Student: A glutamine in a target loop is met by both antibody chains at once. What are these proteins?

Tutor: The target is an MIP18 family-like domain-containing protein from the Asgard group, and the binder is an antibody Fv. Every structure and outcome here is a computed prediction, with nothing measured in a lab.

Student: Here is the target: MTPEISLSKENVEKAIKEVMHPEITMSLVDLGIATVKEVNNNKVLFEIAIPFPQVPELIINIFKRDLTAAVKKDFPVATIDFTLRIMTEEEQQRFLKSEQENWKGL

And the starting antibody: VH: EVQLQQSGTVLARPGASVKMSCKASGYTFTDYLYHWVKQRPGQGLEWIGTISPKLGLISYNQKFKGKAKLTAVTSASTAYMEVSSLTNEDSAVYYCTRSDNDDDFYLDYWGQGTSVTVSS VL: DVLMTQTPLSLPVSLGDQASISCRSSQSLERWLARQSLEWYLQKPGQSPKLLIYKVSNRFSGVPDRFSGSGSGTDFTLKISRVEAEDLGVYYCFQALYTPTFGGGTKLEIK

Predicted complex (target, then binder):
């Protein structure tokens, strides 16, 4: 419970730091999937980076849903928007290594 | 029912560009990803790139970055590919194919192919 | 990129023979969403490729049950229990868990 804290990049980052990937035992932030791009007034803009264009839309929507829920738990009036991009080659290499080391299994 | 109808054969000069089309019918265009695949005469299949009309995402095989440009027009249910700075190495059949946005990444239906011949 | 190595490159058969085609990937395809992503396509002469098998072992709609796929990890096999004339052509394995890549092809042809 932190109802007195104002919406800021730091507070949004804190709110989402434990949002987990559905199949990997790591957070979306630690995987490089989710980044807070901008926080202005009551608006939060996330960037979602996916490793490959063929990542199922279902999975992308889970990321959006879970990030939104995490922010709105502490900031219920926040407006949440997203941008999407493909990971760079370096980001893909790190993601694949993390997936290999932390995959939850079947 | 499900169809991917590709544009016709192209005979081009070196250095030119060609823009080919892939018109979808029999399903909701934006439920799918669109992929382009190159096949030179007597050779195997090579992935060029993928576009998601719904998400606005495009990914290219590194080999084809700057060579191929993918676009889509949702109102026309049509995916496009432009191949620029044509050389003899670009003479090939180019296939359009699709995969489901929300399912695994298998290419269930293919267009008939667009043959491009580059001659001097 | 994931290298997909098919063997043999050419597979001469008599009609009615069993045929077996191997595909080996340079890294495991047992990833992402607890899925295995390995497909088999057939390209008959003068035609576009057609999907036969998806997710290692599932036959696509209209594919005869004489086709079967198996394997896991890096080693995958397509089997045809009794080859018919309509089965002749080039077979490709394919993955798209990563940057999409095809195998080099296996030509199934009459002896």
């Amino acid at each position: 419970m932190t109802p007195e804290i104002s919406l800021s990049k730091e507070n949004v980052e804190k709110a989402i730091k434990e949002v987990m990937h559905p199949e990997i035992t790591m957070s979306l932030v630690d995987l490089g999937i989710a980044t807070v791009k901008e926080v202005n007034n009551n608006k939060v803009l996330f960037e979602i980076a996916i490793p490959f264009p063929q990542v199922p839309e279902l999975i992308i929507n889970i990321f959006k849903r879970d990030l939104t829920a995490a922010v709105k738990k502490d900031f219920p009036v926040a407006t949440i928007d997203f941008t999407l991009r493909i990971m760079t080659e370096e980001e893909q290499q790190r993601f694949l290594k993390s997936e290999q080391e932390n995959w939850k299994g079947l | 029912e499900v169809q991917l109808q590709q544009s016709g054969t192209v005979l081009a000069r070196p250095g030119a560009s060609v823009k080919m089309s892939c018109k979808a019918s029999g399903y909701t265009f934006t439920d799918y990803l669109y992929h382009w695949v190159k096949q030179r005469p007597g050779q195997g299949l090579e992935w060029i790139g993928t576009i998601s009309p719904k998400l606005g995402l495009i990914s290219y095989n590194q080999k084809f970055k700057g060579k191929a440009k993918l676009t889509a027009v949702t109102s026309a249910s049509t995916a496009y590919m432009e191949v620029s700075s044509l050389t003899n190495e670009d003479s090939a059949v180019y296939y359009c194919t699709r995969s489901d946005n929300d399912d695994d990444f298998y290419l269930d239906y293919w267009g008939q192919g667009t043959s491009v011949t580059v001659s001097s | 990129d994931v290298l997909m190595t098919q063997t043999p490159l050419s597979l001469p058969v008599s009609l009615g023979d069993q045929a077996s085609i191997s595909c080996r990937s340079s890294q495991s395809l047992e990833r992402w969403l607890a899925r295995q992503s390995l497909e088999w396509y057939l390209q008959k002469p003068g035609q576009s490729p057609k999907l036969l098998i998806y997710k290692v072992s599932n036959r696509f709609s209209g594919v005869p049950d004489r086709f079967s796929g198996s394997g896991s990890g890096t080693d995958f096999t397509l089997k045809i229990s009794r080859v018919e004339a309509e089965d002749l052509g080039v077979y490709y394995c394919f993955q798209a868990l990563y940057t999409p890549t095809f195998g080099g092809g296996t030509k199934l042809e009459i002896k």

Numbering sequentially along each chain, that glutamine is target Gln54. What happens on changing heavy-chain leucine 33 to methionine, light-chain leucine 33 to phenylalanine and light-chain tyrosine 98 to valine?

Tutor: The mutant ranks worse than the start, which remains our reference, the best design so far. Originally, heavy-chain Leu33 rests against target Gln54, light-chain Leu33 against target Glu23, and light-chain Tyr98 against target Phe52 and Leu96. The mutant cannot be placed reliably, and no single change can be blamed.

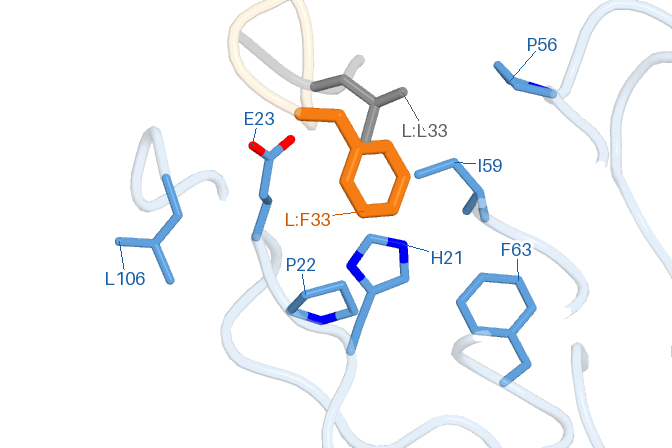
Light-chain leucine 33 to phenylalanine near target Glu23 and Ile59, with the old side chain gray, the new orange and target residues blue. The close-ups each come from a single predicted structure, whose polar contacts are dashed; the description keeps to bonds found in a majority of the models.

Student: What about heavy-chain aspartate 103 to glycine?

Tutor: The modelled interface improves, making this the reference. Either residue, in CDR-H3, only grazes target Pro56, so contacts don't explain the gain. Shedding negative charge near target Glu57 may help, as may glycine's flexibility.

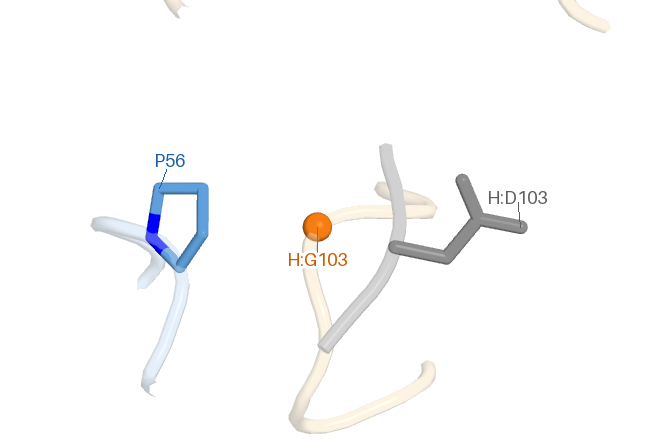
Heavy-chain aspartate 103 to glycine, beside target Pro56.

Student: And its neighbor, heavy-chain aspartate 102 to asparagine?

Tutor: It ranks about level and isn't kept. The neutral amide brushes target Glu57 as well as Pro56, and heavy-chain Asn101 gains a backbone hydrogen bond to that glutamate, without overall benefit.

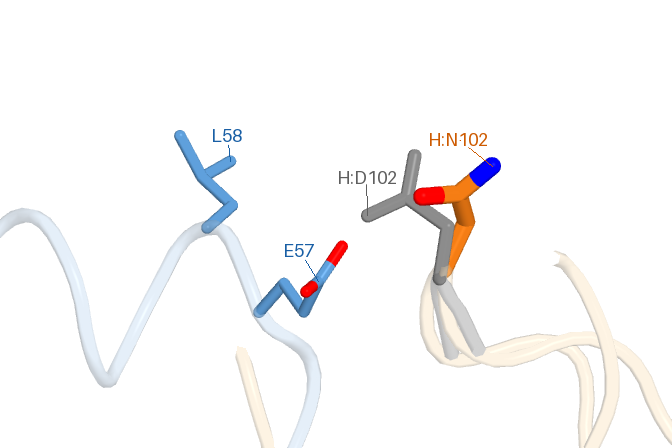
Heavy-chain aspartate 102 to asparagine, near target Glu57 and Leu58.

Student: How about heavy-chain asparagine 101 to serine with heavy-chain glycine 103 to aspartate?

Tutor: That pair comes out behind in the prediction. Serine loses a faint contact with target Val55, the restored aspartate finds no lasting partner, and heavy-chain Asp102 now lies near target Glu57. Repulsion between those acids is a plausible cause.

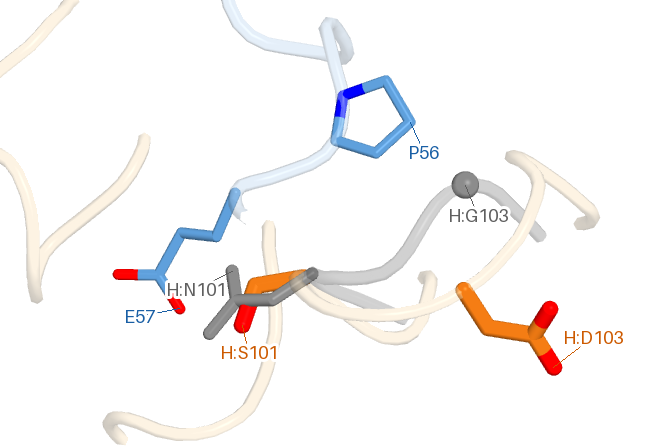
Heavy-chain asparagine 101 to serine and glycine 103 to aspartate, with target Pro56 and Glu57.

Student: In CDR-H2, what does heavy-chain serine 59 to tryptophan do?

Tutor: The modelled interface deteriorates sharply. Serine sits against target Pro53, while the tryptophan mutant has no trustworthy placement. Its double ring is probably too bulky for this spot.

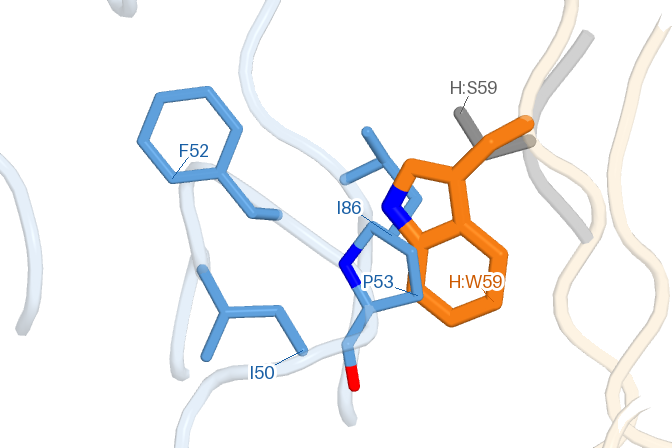
Heavy-chain serine 59 to tryptophan, near target Phe52, Pro53 and Ile86.

Student: Suppose the heavy chain takes leucine 33 to aspartate, leucine 57 to glutamate and glycine 103 to alanine?

Tutor: It ranks far worse, with no dependable arrangement of the complex. In the reference, heavy-chain Leu33 meets target Gln54, and heavy-chain Leu57 covers target Ile50, Leu84, Arg85 and Ile86. Burying an acid on those largely hydrophobic strands is likely costly, though the three changes aren't separated.

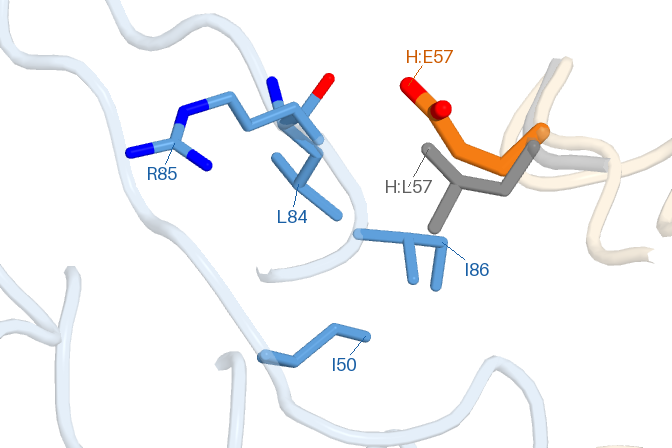
Heavy-chain leucine 57 to glutamate, overlaid on the reference pose, with target Ile50, Leu84, Arg85 and Ile86.

Student: What of heavy-chain leucine 55 to tyrosine with light-chain glutamate 30 to lysine?

Tutor: This mutant outperforms the reference in silico and replaces it. The CDR-H2 tyrosine retains leucine's contact with target Leu84 and adds packing and a hydrogen bond to target Glu57. Heavy-chain Asn101 regains its backbone bond, although heavy-chain Lys54 and Leu57 lose some packing. Light-chain position 30 stays disengaged, so tyrosine, suited to a half-greasy, half-polar spot, seems the likelier contributor, but it isn't tested alone.

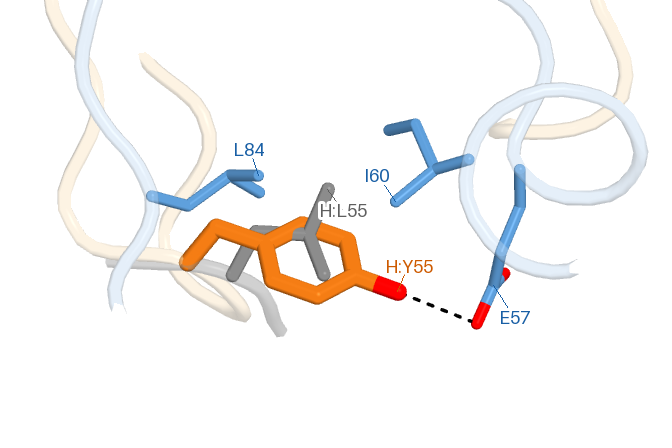
Heavy-chain leucine 55 to tyrosine, with target Glu57, Ile60 and Leu84.

Student: And heavy-chain asparagine 101 to arginine, plus light-chain alanine 96 to serine and threonine 99 to alanine?

Tutor: Together they are predicted to be harmful. Arginine adds a salt bridge to target Glu57, but heavy-chain Asp102 ends up near that same acid and heavy-chain Tyr55 stops packing against it. Those costs may outweigh the bridge. Contacts at the two light-chain positions hardly differ.

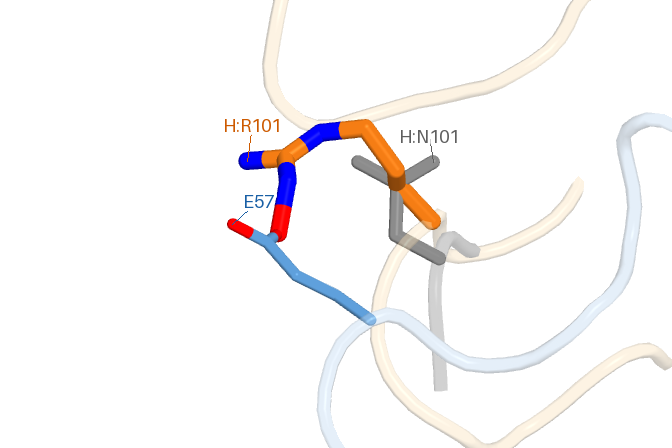
Heavy-chain asparagine 101 to arginine, beside target Glu57.

Student: What if heavy-chain asparagine 101 to arginine and aspartate 102 to asparagine accompany light-chain threonine 99 to alanine?

Tutor: The prediction is roughly a tie, so the reference stands. Arginine trades the backbone bond to target Glu57 for a salt bridge, and heavy-chain Tyr55 again loses packing there. With heavy-chain position 102 neutral, the like-charge encounter is absent, perhaps explaining why this combination is tolerated.

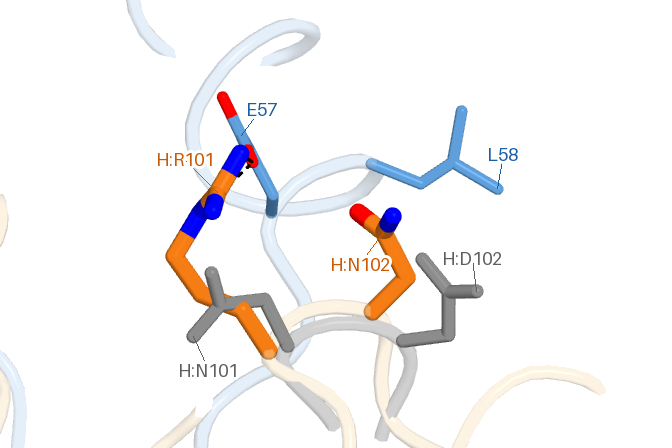
Heavy-chain asparagine 101 to arginine and aspartate 102 to asparagine, near target Glu57 and Leu58.

Student: How do heavy-chain aspartate 102 to asparagine and phenylalanine 105 to isoleucine fare with light-chain threonine 99 to alanine?

Tutor: They come out ahead in the prediction, and all three enter the reference. Isoleucine lies against target Gln54 as phenylalanine does, while asparagine and alanine add only glancing contacts with target Glu57 and Gln54, respectively. Such small differences leave the gain unexplained.

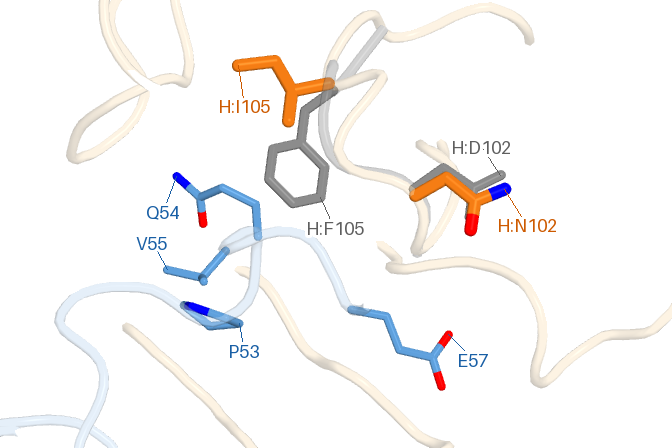
Heavy-chain phenylalanine 105 to isoleucine and aspartate 102 to asparagine, near target Gln54 and Glu57.

Student: And heavy-chain asparagine 101 to arginine by itself?

Tutor: It is predicted to be harmless but no advance, and is left out. Arginine keeps the backbone bond and adds a salt bridge to target Glu57, while heavy-chain Asn102 bonds to the backbone of target Leu58. Exposed polar contacts compete with water, which may limit their worth.

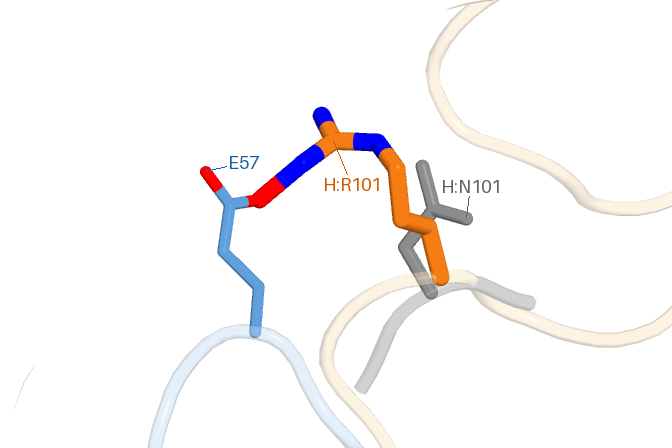
Heavy-chain asparagine 101 to arginine, with target Glu57.

Student: What comes of heavy-chain serine 59 to tyrosine?

Tutor: It underperforms in silico. Tyrosine keeps the contact with target Pro53, reaches target Phe52 and Ile86, and hydrogen-bonds to target Gln92. Those additions don't account for a loss, but alongside the tryptophan result, I infer that large rings here disturb the fit.

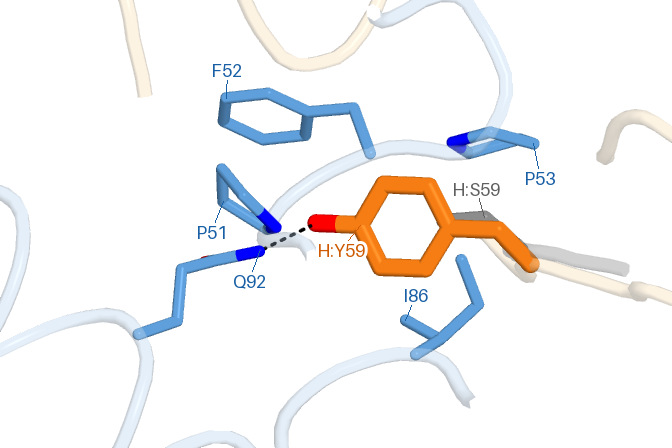
Heavy-chain serine 59 to tyrosine, among target Phe52, Pro53, Ile86 and Gln92.

Student: How about heavy-chain threonine 50 to alanine?

Tutor: That comes out far behind in the prediction. This CDR-H2 threonine presses against target Pro53, which alanine scarcely reaches. Trimming the branched side chain probably leaves a gap beside the proline ring.

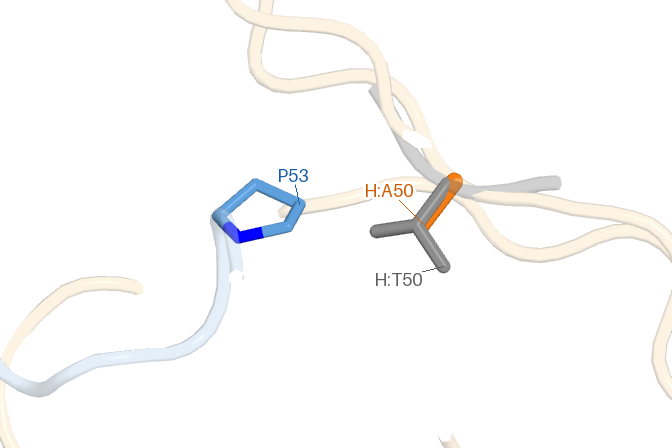
Heavy-chain threonine 50 to alanine, beside target Pro53.

Student: And heavy-chain leucine 57 to isoleucine with heavy-chain asparagine 101 to histidine?

Tutor: The ranking is essentially unchanged, and neither is adopted. Isoleucine still covers the hydrophobic strands, exchanging target Ile86 for Pro53. Histidine leans on target Glu57 and preserves the backbone bond, which needs no particular side chain.

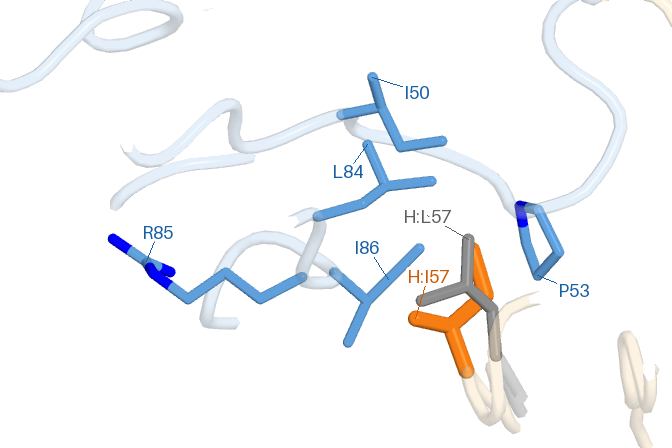
Heavy-chain leucine 57 to isoleucine, near target Ile50, Pro53, Leu84 and Arg85.

Student: In CDR-L3, what about light-chain tyrosine 98 to leucine?

Tutor: It performs about equally in silico, so tyrosine stays. Leucine gives up target Leu96 but retains the packing against target Phe52 and the backbone hydrogen bond to target Gln54, suggesting those matter more.

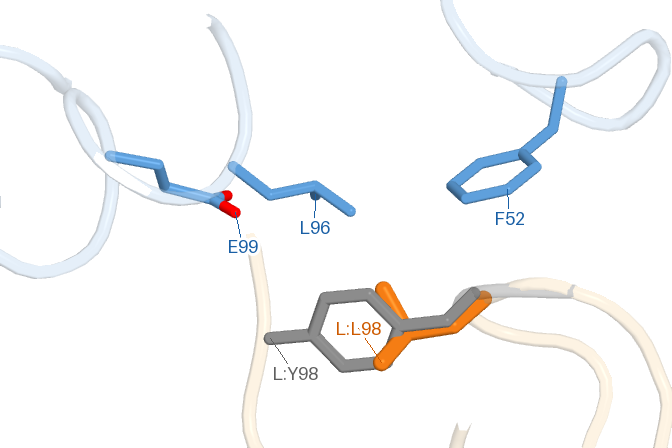
Light-chain tyrosine 98 to leucine, with target Phe52, Leu96 and Glu99.

Student: What happens with heavy-chain leucine 33 to glycine and asparagine 101 to valine?

Tutor: The modelled interface deteriorates greatly, and the antibody's placement becomes uncertain. Glycine removes the CDR-H1 side chain that meets target Gln54, while valine might distort the backbone that bonds to target Glu57. Either could be responsible.

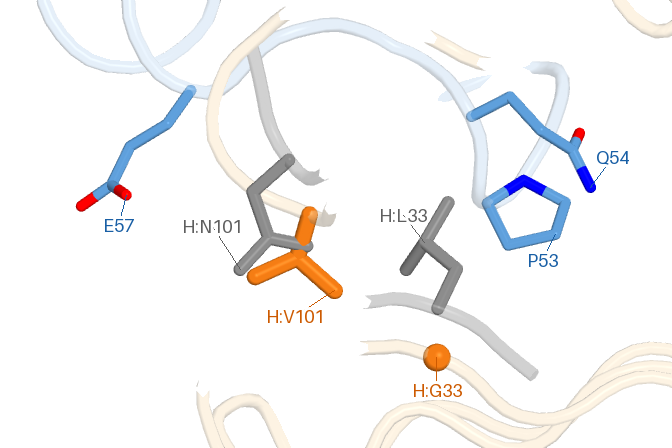
Heavy-chain leucine 33 to glycine and asparagine 101 to valine, near target Pro53, Gln54 and Glu57.

Student: And light-chain alanine 96 to serine alone?

Tutor: It is predicted to be helpful and joins the reference. Both residues hydrogen-bond through their backbone to target Gln54, and elsewhere heavy-chain Asn101 gains packing against target Glu57. Serine adds no contact itself, so its effect may be indirect. Its earlier appearance in a losing trio shows why a combination cannot judge each member.

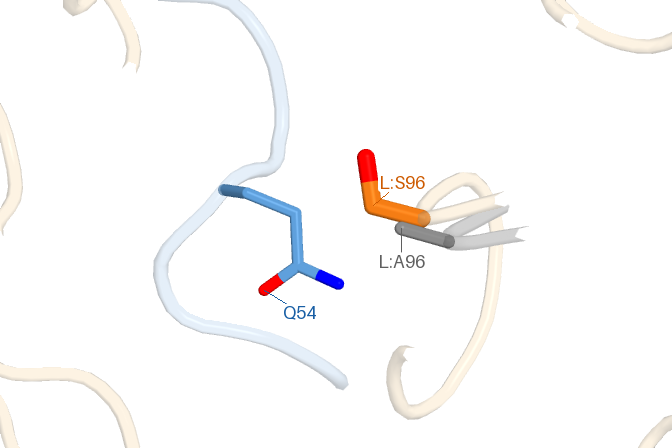
Light-chain alanine 96 to serine, beside target Gln54.

Student: Which design is best overall?

Tutor: This latest one, which ranks far better than the start. It carries heavy-chain Tyr55, Asn102, Gly103 and Ile105, and light-chain Lys30, Ser96 and Ala99.

Its sequence is: VH: EVQLQQSGTVLARPGASVKMSCKASGYTFTDYLYHWVKQRPGQGLEWIGTISPKYGLISYNQKFKGKAKLTAVTSASTAYMEVSSLTNEDSAVYYCTRSDNNGDIYLDYWGQGTSVTVSS VL: DVLMTQTPLSLPVSLGDQASISCRSSQSLKRWLARQSLEWYLQKPGQSPKLLIYKVSNRFSGVPDRFSGSGSGTDFTLKISRVEAEDLGVYYCFQSLYAPTFGGGTKLEIK

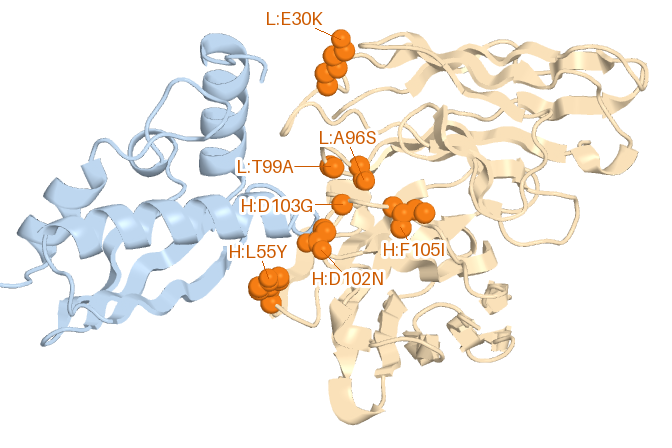
The final complex, with the target pale blue, the antibody pale orange and side chains differing from the start as orange spheres.

Student: So what does this target want from a binder?

Tutor: The predictions favor a close fit around the target loop from Phe52 to Glu57. Target Pro53 is best served by threonine at heavy-chain 50 and a small serine at heavy-chain 59. Target Gln54 takes packing from heavy-chain Leu33 and backbone bonds from light-chain Ser96 and Tyr98, with leucine tolerated in place of that tyrosine. Target Glu57 pairs with the positive heavy-chain Lys54, heavy-chain Tyr55 and the backbone of heavy-chain 101.

Around that loop, they favor leucine or isoleucine at heavy-chain 57 over the target strands. In the final model, light-chain Trp32 and Leu33 also cover hydrophobic surface around target Ile59, and light-chain Arg31 forms a salt bridge with target Glu99.

They disfavor large rings at heavy-chain 59, trimming heavy-chain 50 and, apparently, a cluster of CDR-H3 acids near target Glu57. Replacing heavy-chain Leu33 or putting an acid at heavy-chain 57 looks risky too, though that evidence comes only from combined changes.